# Fitting an antibody to a Pseudovibrio carrier domain

The site on this carrier domain-containing protein from Pseudovibrio posed a mixed chemical problem. Aromatic side chains offered a surface to pack against, but around them lay charged residues and exposed backbone, which give up water at a cost unless they find new partners.

Target: MTYSQAIRSFICDELTTDVSADEIPEDYDLLASGVLDSLALVRLIAWLGETFSLPINEMDLAPEDFLSVKAIDDFILKHEQKAVA

Starting antibody Fv: VH: EVQLQESGPSLVKPSQTLSLTCSVTGDSVTSVGWSWIRKFPGNKLEYMGYILPNGIAYYHPSLKSRISITRDTSKNQYYLQLNSVTTEDTATYYCARIDLEYWGQGTSVTVSS VL: DIVLTQSPATLSVTPGDSVSLSCRASQSVSDDLHWYQQKSHESPRLLIKYASTLLSGIPSRFSGSGSGTDFTLSINSVETEDFGMYFCQQNYYGYPTFGGGTKLEIK

Predicted complex (target, then binder):
Amino acid sequence: MTYSQAIRSFICDELTTDVSADEIPEDYDLLASGVLDSLALVRLIAWLGETFSLPINEMDLAPEDFLSVKAIDDFILKHEQKAVA
Amino acid sequence: EVQLQESGPSLVKPSQTLSLTCSVTGDSVTSVGWSWIRKFPGNKLEYMGYILPNGIAYYHPSLKSRISITRDTSKNQYYLQLNSVTTEDTATYYCARIDLEYWGQGTSVTVSS
Amino acid sequence: DIVLTQSPATLSVTPGDSVSLSCRASQSVSDDLHWYQQKSHESPRLLIKYASTLLSGIPSRFSGSGSGTDFTLSINSVETEDFGMYFCQQNYYGYPTFGGGTKLEIK
Repeated sequence: MTYSQAIRSFICDELTTDVSADEIPEDYDLLASGVLDSLALVRLIAWLGETFSLPINEMDLAPEDFLSVKAIDDFILKHEQKAVA
Repeated sequence: EVQLQESGPSLVKPSQTLSLTCSVTGDSVTSVGWSWIRKFPGNKLEYMGYILPNGIAYYHPSLKSRISITRDTSKNQYYLQLNSVTTEDTATYYCARIDLEYWGQGTSVTVSS
Repeated sequence: DIVLTQSPATLSVTPGDSVSLSCRASQSVSDDLHWYQQKSHESPRLLIKYASTLLSGIPSRFSGSGSGTDFTLSINSVETEDFGMYFCQQNYYGYPTFGGGTKLEIK
């Protein structure tokens, strides 16, 4: 995984105060656990678009893309900007 | 295959700015993040910072006041600037992809009068 | 920052010996702990990722174990090309950090 430290830092430092980094290993289900509720998910998607220069408004987004730190990292690497403008 | 190569001066005087270039082939400086790491005499490794695909850099707090990481997408290069160096900045400097799987060969920099 | 403490600092062995190198983290890093080898005048080489996953091309005499805070790199029957520095590194939270290293040297 390439961005796991940045993803965990955002979740734990910006999205929630109730979960520490040592409680969310890479495969931990963020949606089923309630770590990412609907508002947190919207904020995460916005942060991904801004931070990694992803065209999120033009992408097919599915809940499974955000189930875990591993899924989010895979999403970034799969959809990172291809051509440089 | 991804390859990285550091370049820059091997000797810098105290109080000056250390400037290093990393040339990347086999990958893009805009597709993933890229890092700078240094190894001091005595084998201590220090992660210095990284630059993300949006061009924003993040720096270790101990260096934040003196460090700048930038890139030139047309040359597929990224850069380290370290201001106000002292002899304690003498180290081997490495560029590396953010996953730390691909490293340059390293460049030895001595800070001395 | 997450502090990684490696022990011992130096390990002197004869080829054919089996050894274990320790890395202890100041807080849990789950399995996001990686092992590098660095020989003289070379850049670090990734050996093991995620505590126990050998990279392709790394000899099977290398293995890793552990989770959370306590990690071990094992070398079964050390060969002459194995001498050098070994570092653990975490990428779990905050900034990546490295251990102080273990020097594996010939006795």

Binder residues are marked HC (heavy chain) or LC (light chain) and numbered sequentially along each chain; unmarked residues are the target's. Each step modified the parent, the best design so far. All structures and changes in binding were computed, not measured.

## Step 1: HC Gly33→Tyr

HC Gly33, in CDR-H1, hydrogen-bonded to Tyr3 through its backbone. Tyrosine was predicted to weaken binding greatly. No reliable pose emerged, suggesting that the ring had no room.

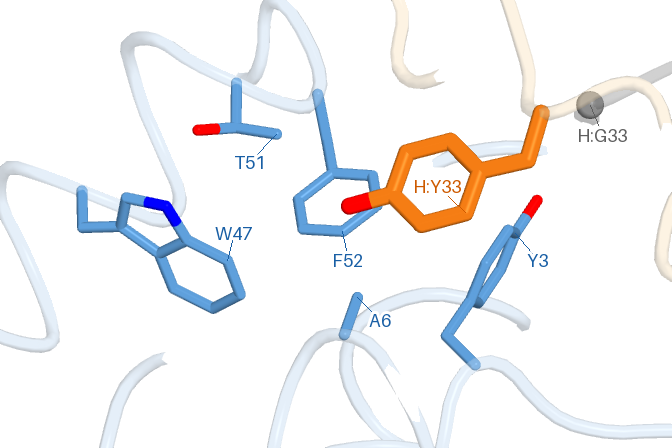
HC Gly33→Tyr with Tyr3, Thr51 and Phe52, the old side chain gray, the new one orange and target residues blue. Each close-up shows one of several predicted models, with close polar atoms joined by dashes; the text follows the consensus of the predictions, so the two can differ.

## Step 2: HC Gly33→Gln

Glutamine, slimmer and more flexible, replaced the same glycine beside Tyr3. It underperformed badly in silico. The complex again could not be placed with confidence, so the close backbone approach probably left little space for a side chain.

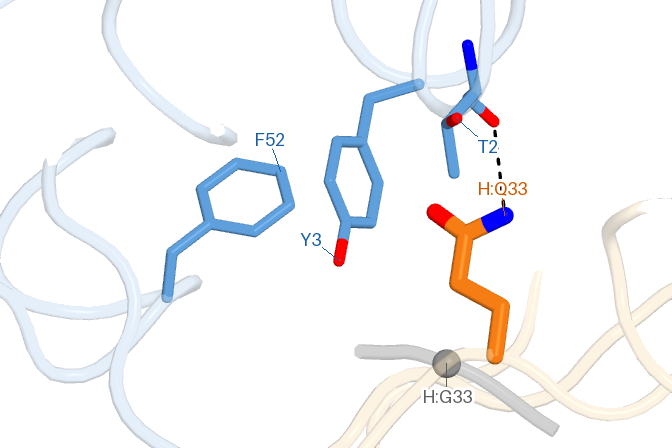
HC Gly33→Gln with Thr2, Tyr3 and Phe52.

## Step 3: LC Asn91→Asp

LC Asn91, in CDR-L3, made a backbone hydrogen bond to Ser4 and lay against Gln5. The predicted effect of aspartate was large and positive, and this design became the parent.

The pose shifted. LC Asp91 packed on Met1 and hydrogen-bonded to its backbone, a bond that LC Asp32 also gained. HC Tyr58 reached Ala6, while LC Tyr92 traded contacts at Arg8 and Ala21 for Glu26. A carboxylate plausibly suited the positive amino terminus of the modelled chain, though the rearrangement may have contributed too.

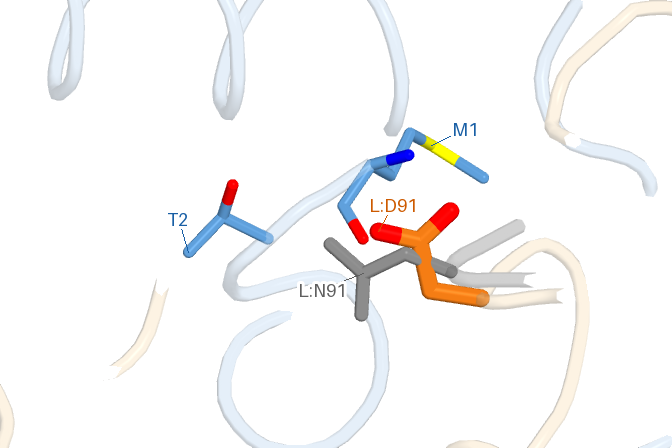
LC Asn91→Asp with Met1 and Thr2, the old binder overlaid on the new pose.

## Step 4: LC Gly94→Ala

LC Gly94, in CDR-L3, only grazed Ser4 and Gln5. The alanine variant came out behind in the prediction. Its own contacts stayed faint; HC Tyr50, HC Tyr58 and HC Tyr59 engaged Gln5, while LC Tyr93 left Arg8. These exchanges did not clearly explain the loss.

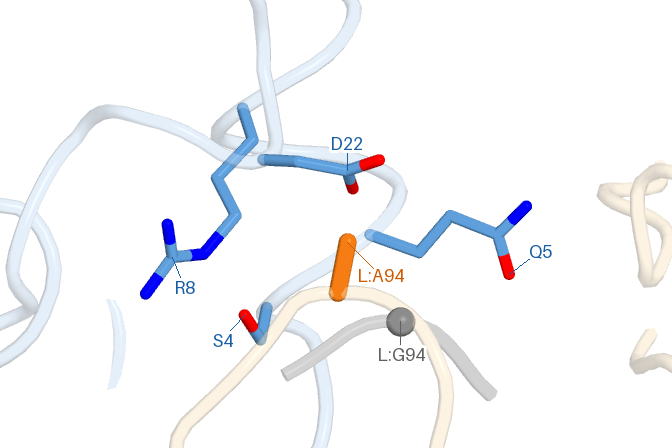
LC Gly94→Ala with Ser4, Gln5, Arg8 and Asp22.

## Step 5: HC Ser31→Arg/HC Leu52→Trp/HC Ile98→Leu

HC Ser31 brushed Glu80, HC Leu52 rested on Tyr3, Thr51 and Phe52, and HC Ile98 packed against Thr2 and Tyr3. The triple variant was expected to be a much weaker binder. It had no dependable pose. Tryptophan may have crowded the aromatic patch, but no substitution was isolated.

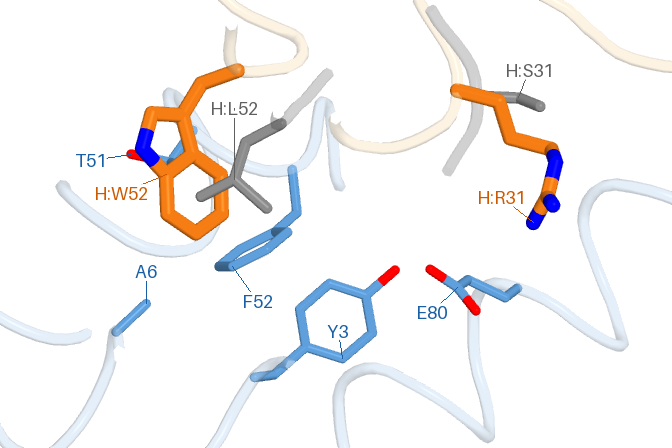
HC Leu52→Trp and HC Ser31→Arg with Tyr3, Thr51, Phe52 and Glu80.

## Step 6: HC Leu52→Glu/LC Ser30→Val/LC Asp91→Glu

HC Leu52 covered the aromatic patch, LC Ser30 hydrogen-bonded to Glu26, and LC Asp91 held Met1. This combination fell far behind in the prediction. HC Glu52 kept only Thr51, LC Val30 had no lasting contact, and LC Glu91 touched Met1 without the hydrogen bond. Any of these losses could have mattered.

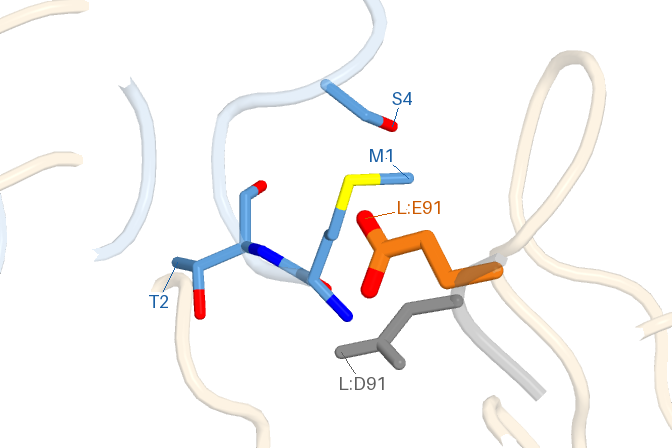
LC Asp91→Glu with Met1, Thr2 and Ser4.

## Step 7: LC Asp91→Ser

Serine replaced the aspartate bonded to the Met1 backbone. The predicted effect was strongly negative, and the pose became uncertain. With neutral asparagine and serine both inferior, charge probably mattered here; the bond lost with glutamate hinted that length did too.

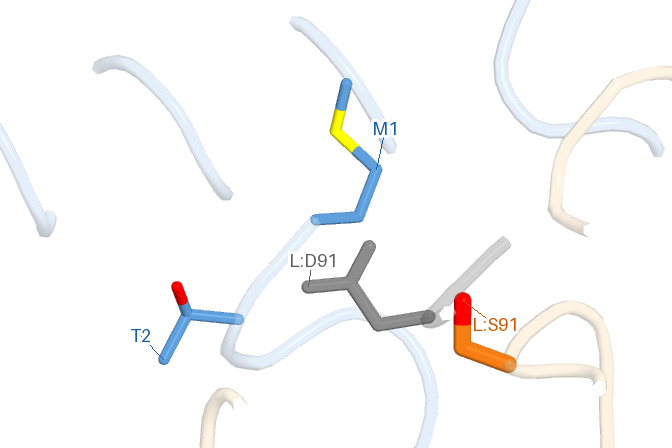
LC Asp91→Ser with Met1 and Thr2.

## Step 8: LC Ser30→Leu/LC Tyr50→Gln/LC Tyr93→Ile

LC Ser30 bonded to Glu26, LC Tyr50 skimmed Met1, and LC Tyr93 lay on Arg8 and Asp22, hydrogen-bonding to the latter's backbone. Together the substitutions were predicted to weaken binding sharply. LC Leu30 merely packed on Glu26, LC Gln50 found no steady partner, LC Ile93 scarcely reached Asp22, and LC Asp32 lost Met1. Removing hydroxyl groups beside charged residues was a plausible cost.

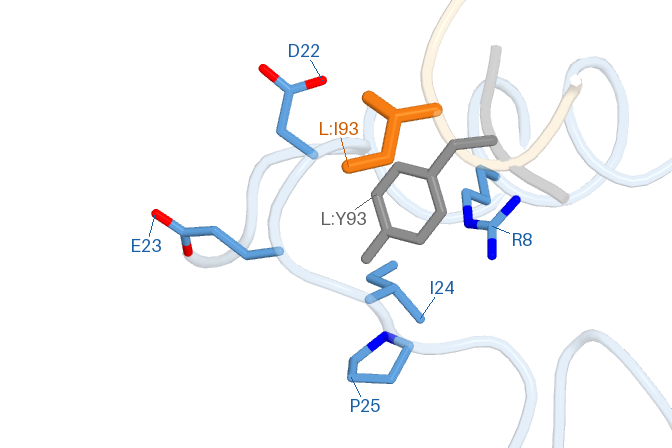
LC Tyr93→Ile with Arg8, Asp22 and Pro25.

## Step 9: HC Asn54→Trp

HC Asn54, in CDR-H2, sat against Thr51, their backbones hydrogen-bonded. Tryptophan underperformed by a wide margin in silico. No trustworthy pose was found; the indole was perhaps too bulky for this close approach to a helix end.

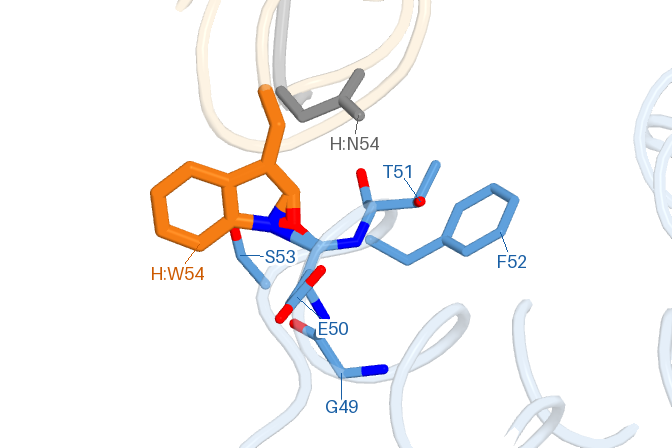
HC Asn54→Trp with Glu50, Thr51 and Phe52.

## Step 10: HC Val32→Leu/HC Tyr58→Leu/LC Tyr50→Leu

HC Val32 packed on Glu80 and HC Tyr58 on Ala6, while LC Tyr50 hardly met Met1. With three leucines, the design was expected to be a far weaker binder. The heavy-chain contacts persisted, HC Leu58 added Gln5, and LC Leu50 had no stable partner. These modest changes left the large drop unexplained.

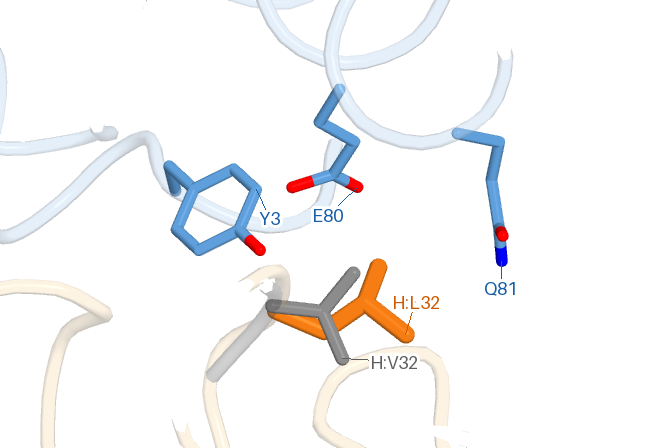
HC Val32→Leu with Tyr3, Glu80 and Gln81.

## Step 11: HC Ser31→Asn/LC Asp32→Ile/LC Tyr95→Phe

HC Ser31 brushed Glu80, LC Asp32 bonded to Met1 while lying near the like charge of Glu26, and LC Tyr95 touched Gln5. The prediction put this variant far behind.

In a shifted pose, HC Asn31 met Val84, LC Ile32 packed on Glu26 and Lys70, and LC Phe95 stayed on Gln5. The Met1 bond and the one between HC Asn54 and Thr51 disappeared, perhaps outweighing any relief of repulsion.

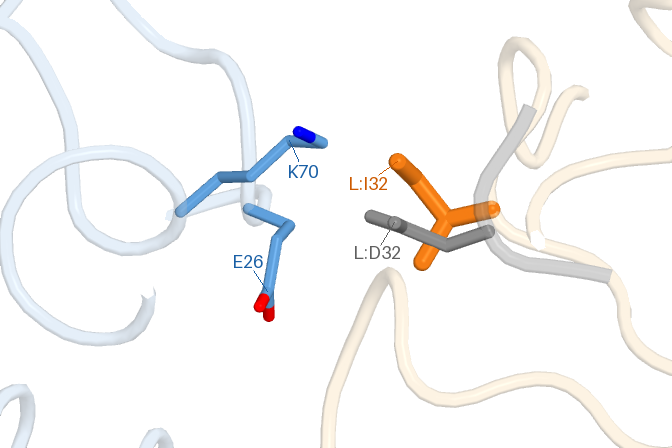
LC Asp32→Ile with Glu26 and Lys70, the old binder overlaid on the new pose.

## Step 12: HC Ser31→Arg

HC Ser31, in CDR-H1, had only a glancing contact with Glu80. Arginine alone outperformed the parent in silico and was carried forward. It hydrogen-bonded to the Glu80 backbone and packed on Ala83 and Val84, its length apparently bringing the target's tail within reach. The loss in step 5 therefore probably involved the accompanying substitutions.

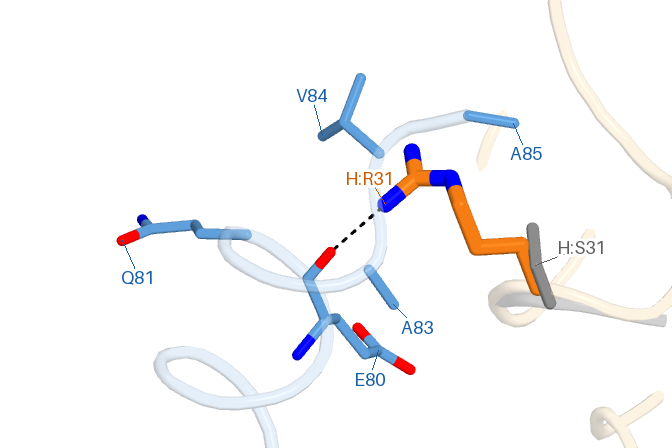
HC Ser31→Arg with Glu80, Ala83 and Val84.

## Step 13: HC Val32→Ile

HC Val32, next in the loop, rested on Glu80. Isoleucine was predicted to weaken binding. It kept that contact and gained none, so the contacts gave no clear reason.

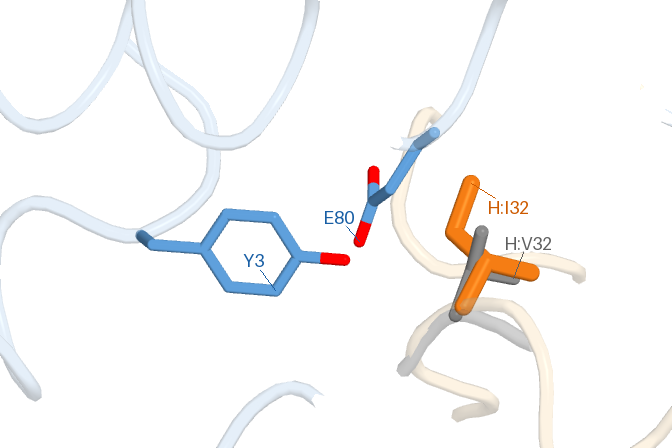
HC Val32→Ile with Tyr3 and Glu80.

## Step 14: HC Arg31→Ser/HC Ile98→Val/LC Pro96→Ala

HC Arg31 held Glu80, Ala83 and Val84, HC Ile98 lay on Thr2 and Tyr3, and LC Pro96 had no consistent target contact. Predicted binding was essentially unchanged, and the parent was kept.

HC Ser31 bonded to the Gln81 backbone, HC Asp27 reached Lys82 and Ala83, HC Val98 preserved the packing, and LC Ala96 stayed clear. The new tail contacts or the other substitutions may have offset losing arginine.

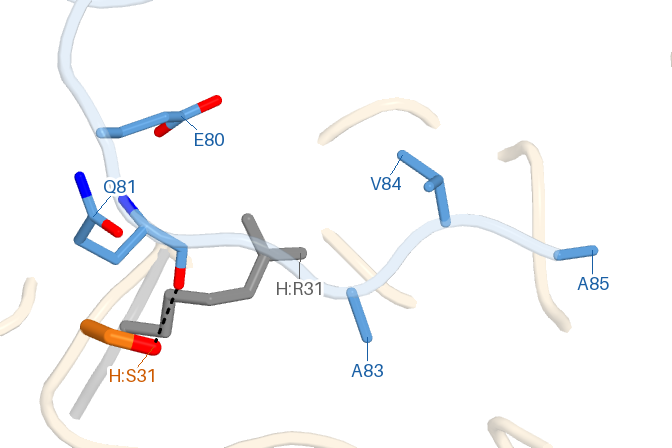
HC Arg31→Ser with Glu80, Gln81, Ala83 and Val84.

## Step 15: HC Ile98→Ser

HC Ile98, in CDR-H3, supplied a nonpolar surface to Thr2 and Tyr3. Serine had a large negative predicted effect. It hydrogen-bonded to both residues but no longer packed on Thr2, and LC Asp32 exchanged its Met1 bond for a salt bridge with Lys70. The new polar contacts apparently could not replace hydrophobic packing and the hold on Met1.

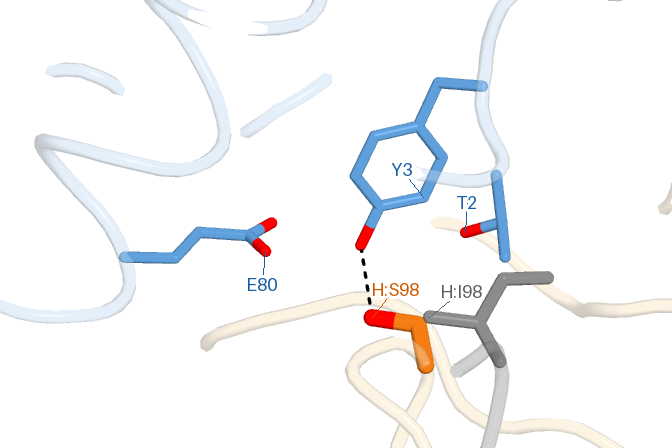
HC Ile98→Ser with Thr2, Tyr3 and Glu80.

## Step 16: HC Ile98→Val/HC Glu101→Gln/LC Gly94→Ala

HC Ile98 packed on Thr2 and Tyr3, HC Glu101 had no steady contact, and LC Gly94 lightly touched Ser4, Gln5 and Arg8. The combination came out ahead in the prediction and became the parent.

HC Val98 kept the packing, and HC Gln101 remained unengaged. The LC Ala94 backbone bonded to Gln5 and Asp22, while HC Tyr47 and HC Tyr59 also bonded to Gln5; LC Tyr93 left Arg8. The network around Gln5 may have helped, but alanine had underperformed alone in step 4, so no single substitution could take the credit.

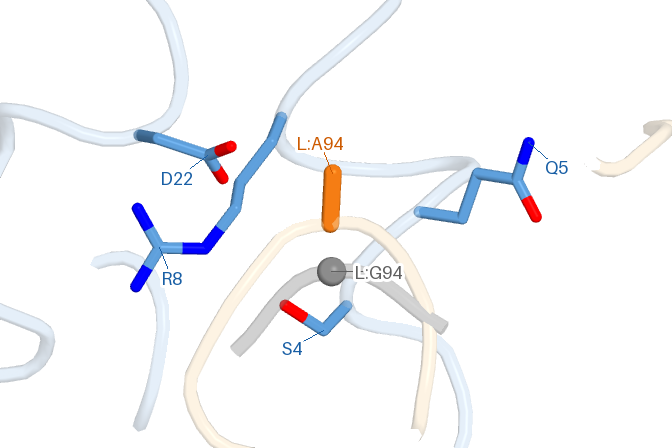
LC Gly94→Ala with Ser4, Gln5, Arg8 and Asp22.

## What the target wanted from a binder

The best design, from step 16, carried HC Ser31→Arg/HC Ile98→Val/HC Glu101→Gln/LC Asn91→Asp/LC Gly94→Ala. It had a confidently modelled interface and was expected to be a much stronger binder than the start.

Final design: VH: EVQLQESGPSLVKPSQTLSLTCSVTGDSVTRVGWSWIRKFPGNKLEYMGYILPNGIAYYHPSLKSRISITRDTSKNQYYLQLNSVTTEDTATYYCARVDLQYWGQGTSVTVSS VL: DIVLTQSPATLSVTPGDSVSLSCRASQSVSDDLHWYQQKSHESPRLLIKYASTLLSGIPSRFSGSGSGTDFTLSINSVETEDFGMYFCQQDYYAYPTFGGGTKLEIK

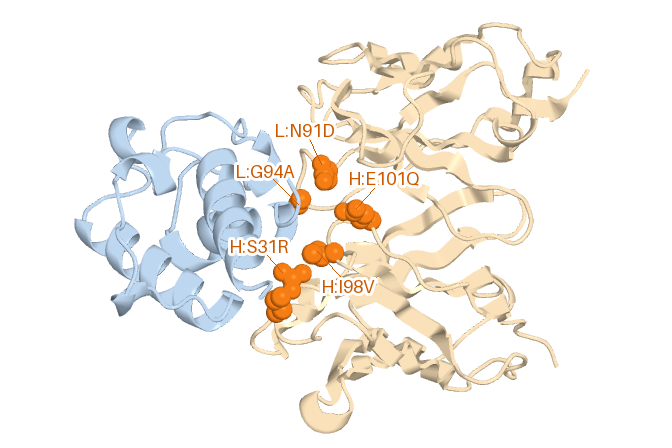
The final complex, target pale blue and binder pale orange, with side chains that differ from the start as orange spheres.

The predictions favored a short carboxylate, LC Asp91, at the Met1 backbone, supported by LC Asp32. Around Tyr3 they favored HC Gly33 and a branched nonpolar residue, valine or isoleucine, at HC 98. HC Leu52 and HC Pro53 covered Phe52, HC Asn54 met Thr51, and heavy-chain tyrosines surrounded Gln5, although most of these were never varied alone. At the target's tail, HC Arg31 gave a smaller predicted gain, and HC Val32 was preferred to isoleucine.

The predictions disfavored bulk at HC 33 and HC 54, serine at HC 98 or LC 91, and LC Ala94 introduced alone. Combinations that removed light-chain hydrogen bonds to Met1, Asp22 or Glu26 also fared poorly. Overall, the modelled site favored compact packing on its aromatic patch and well-placed polar partners for its exposed backbone.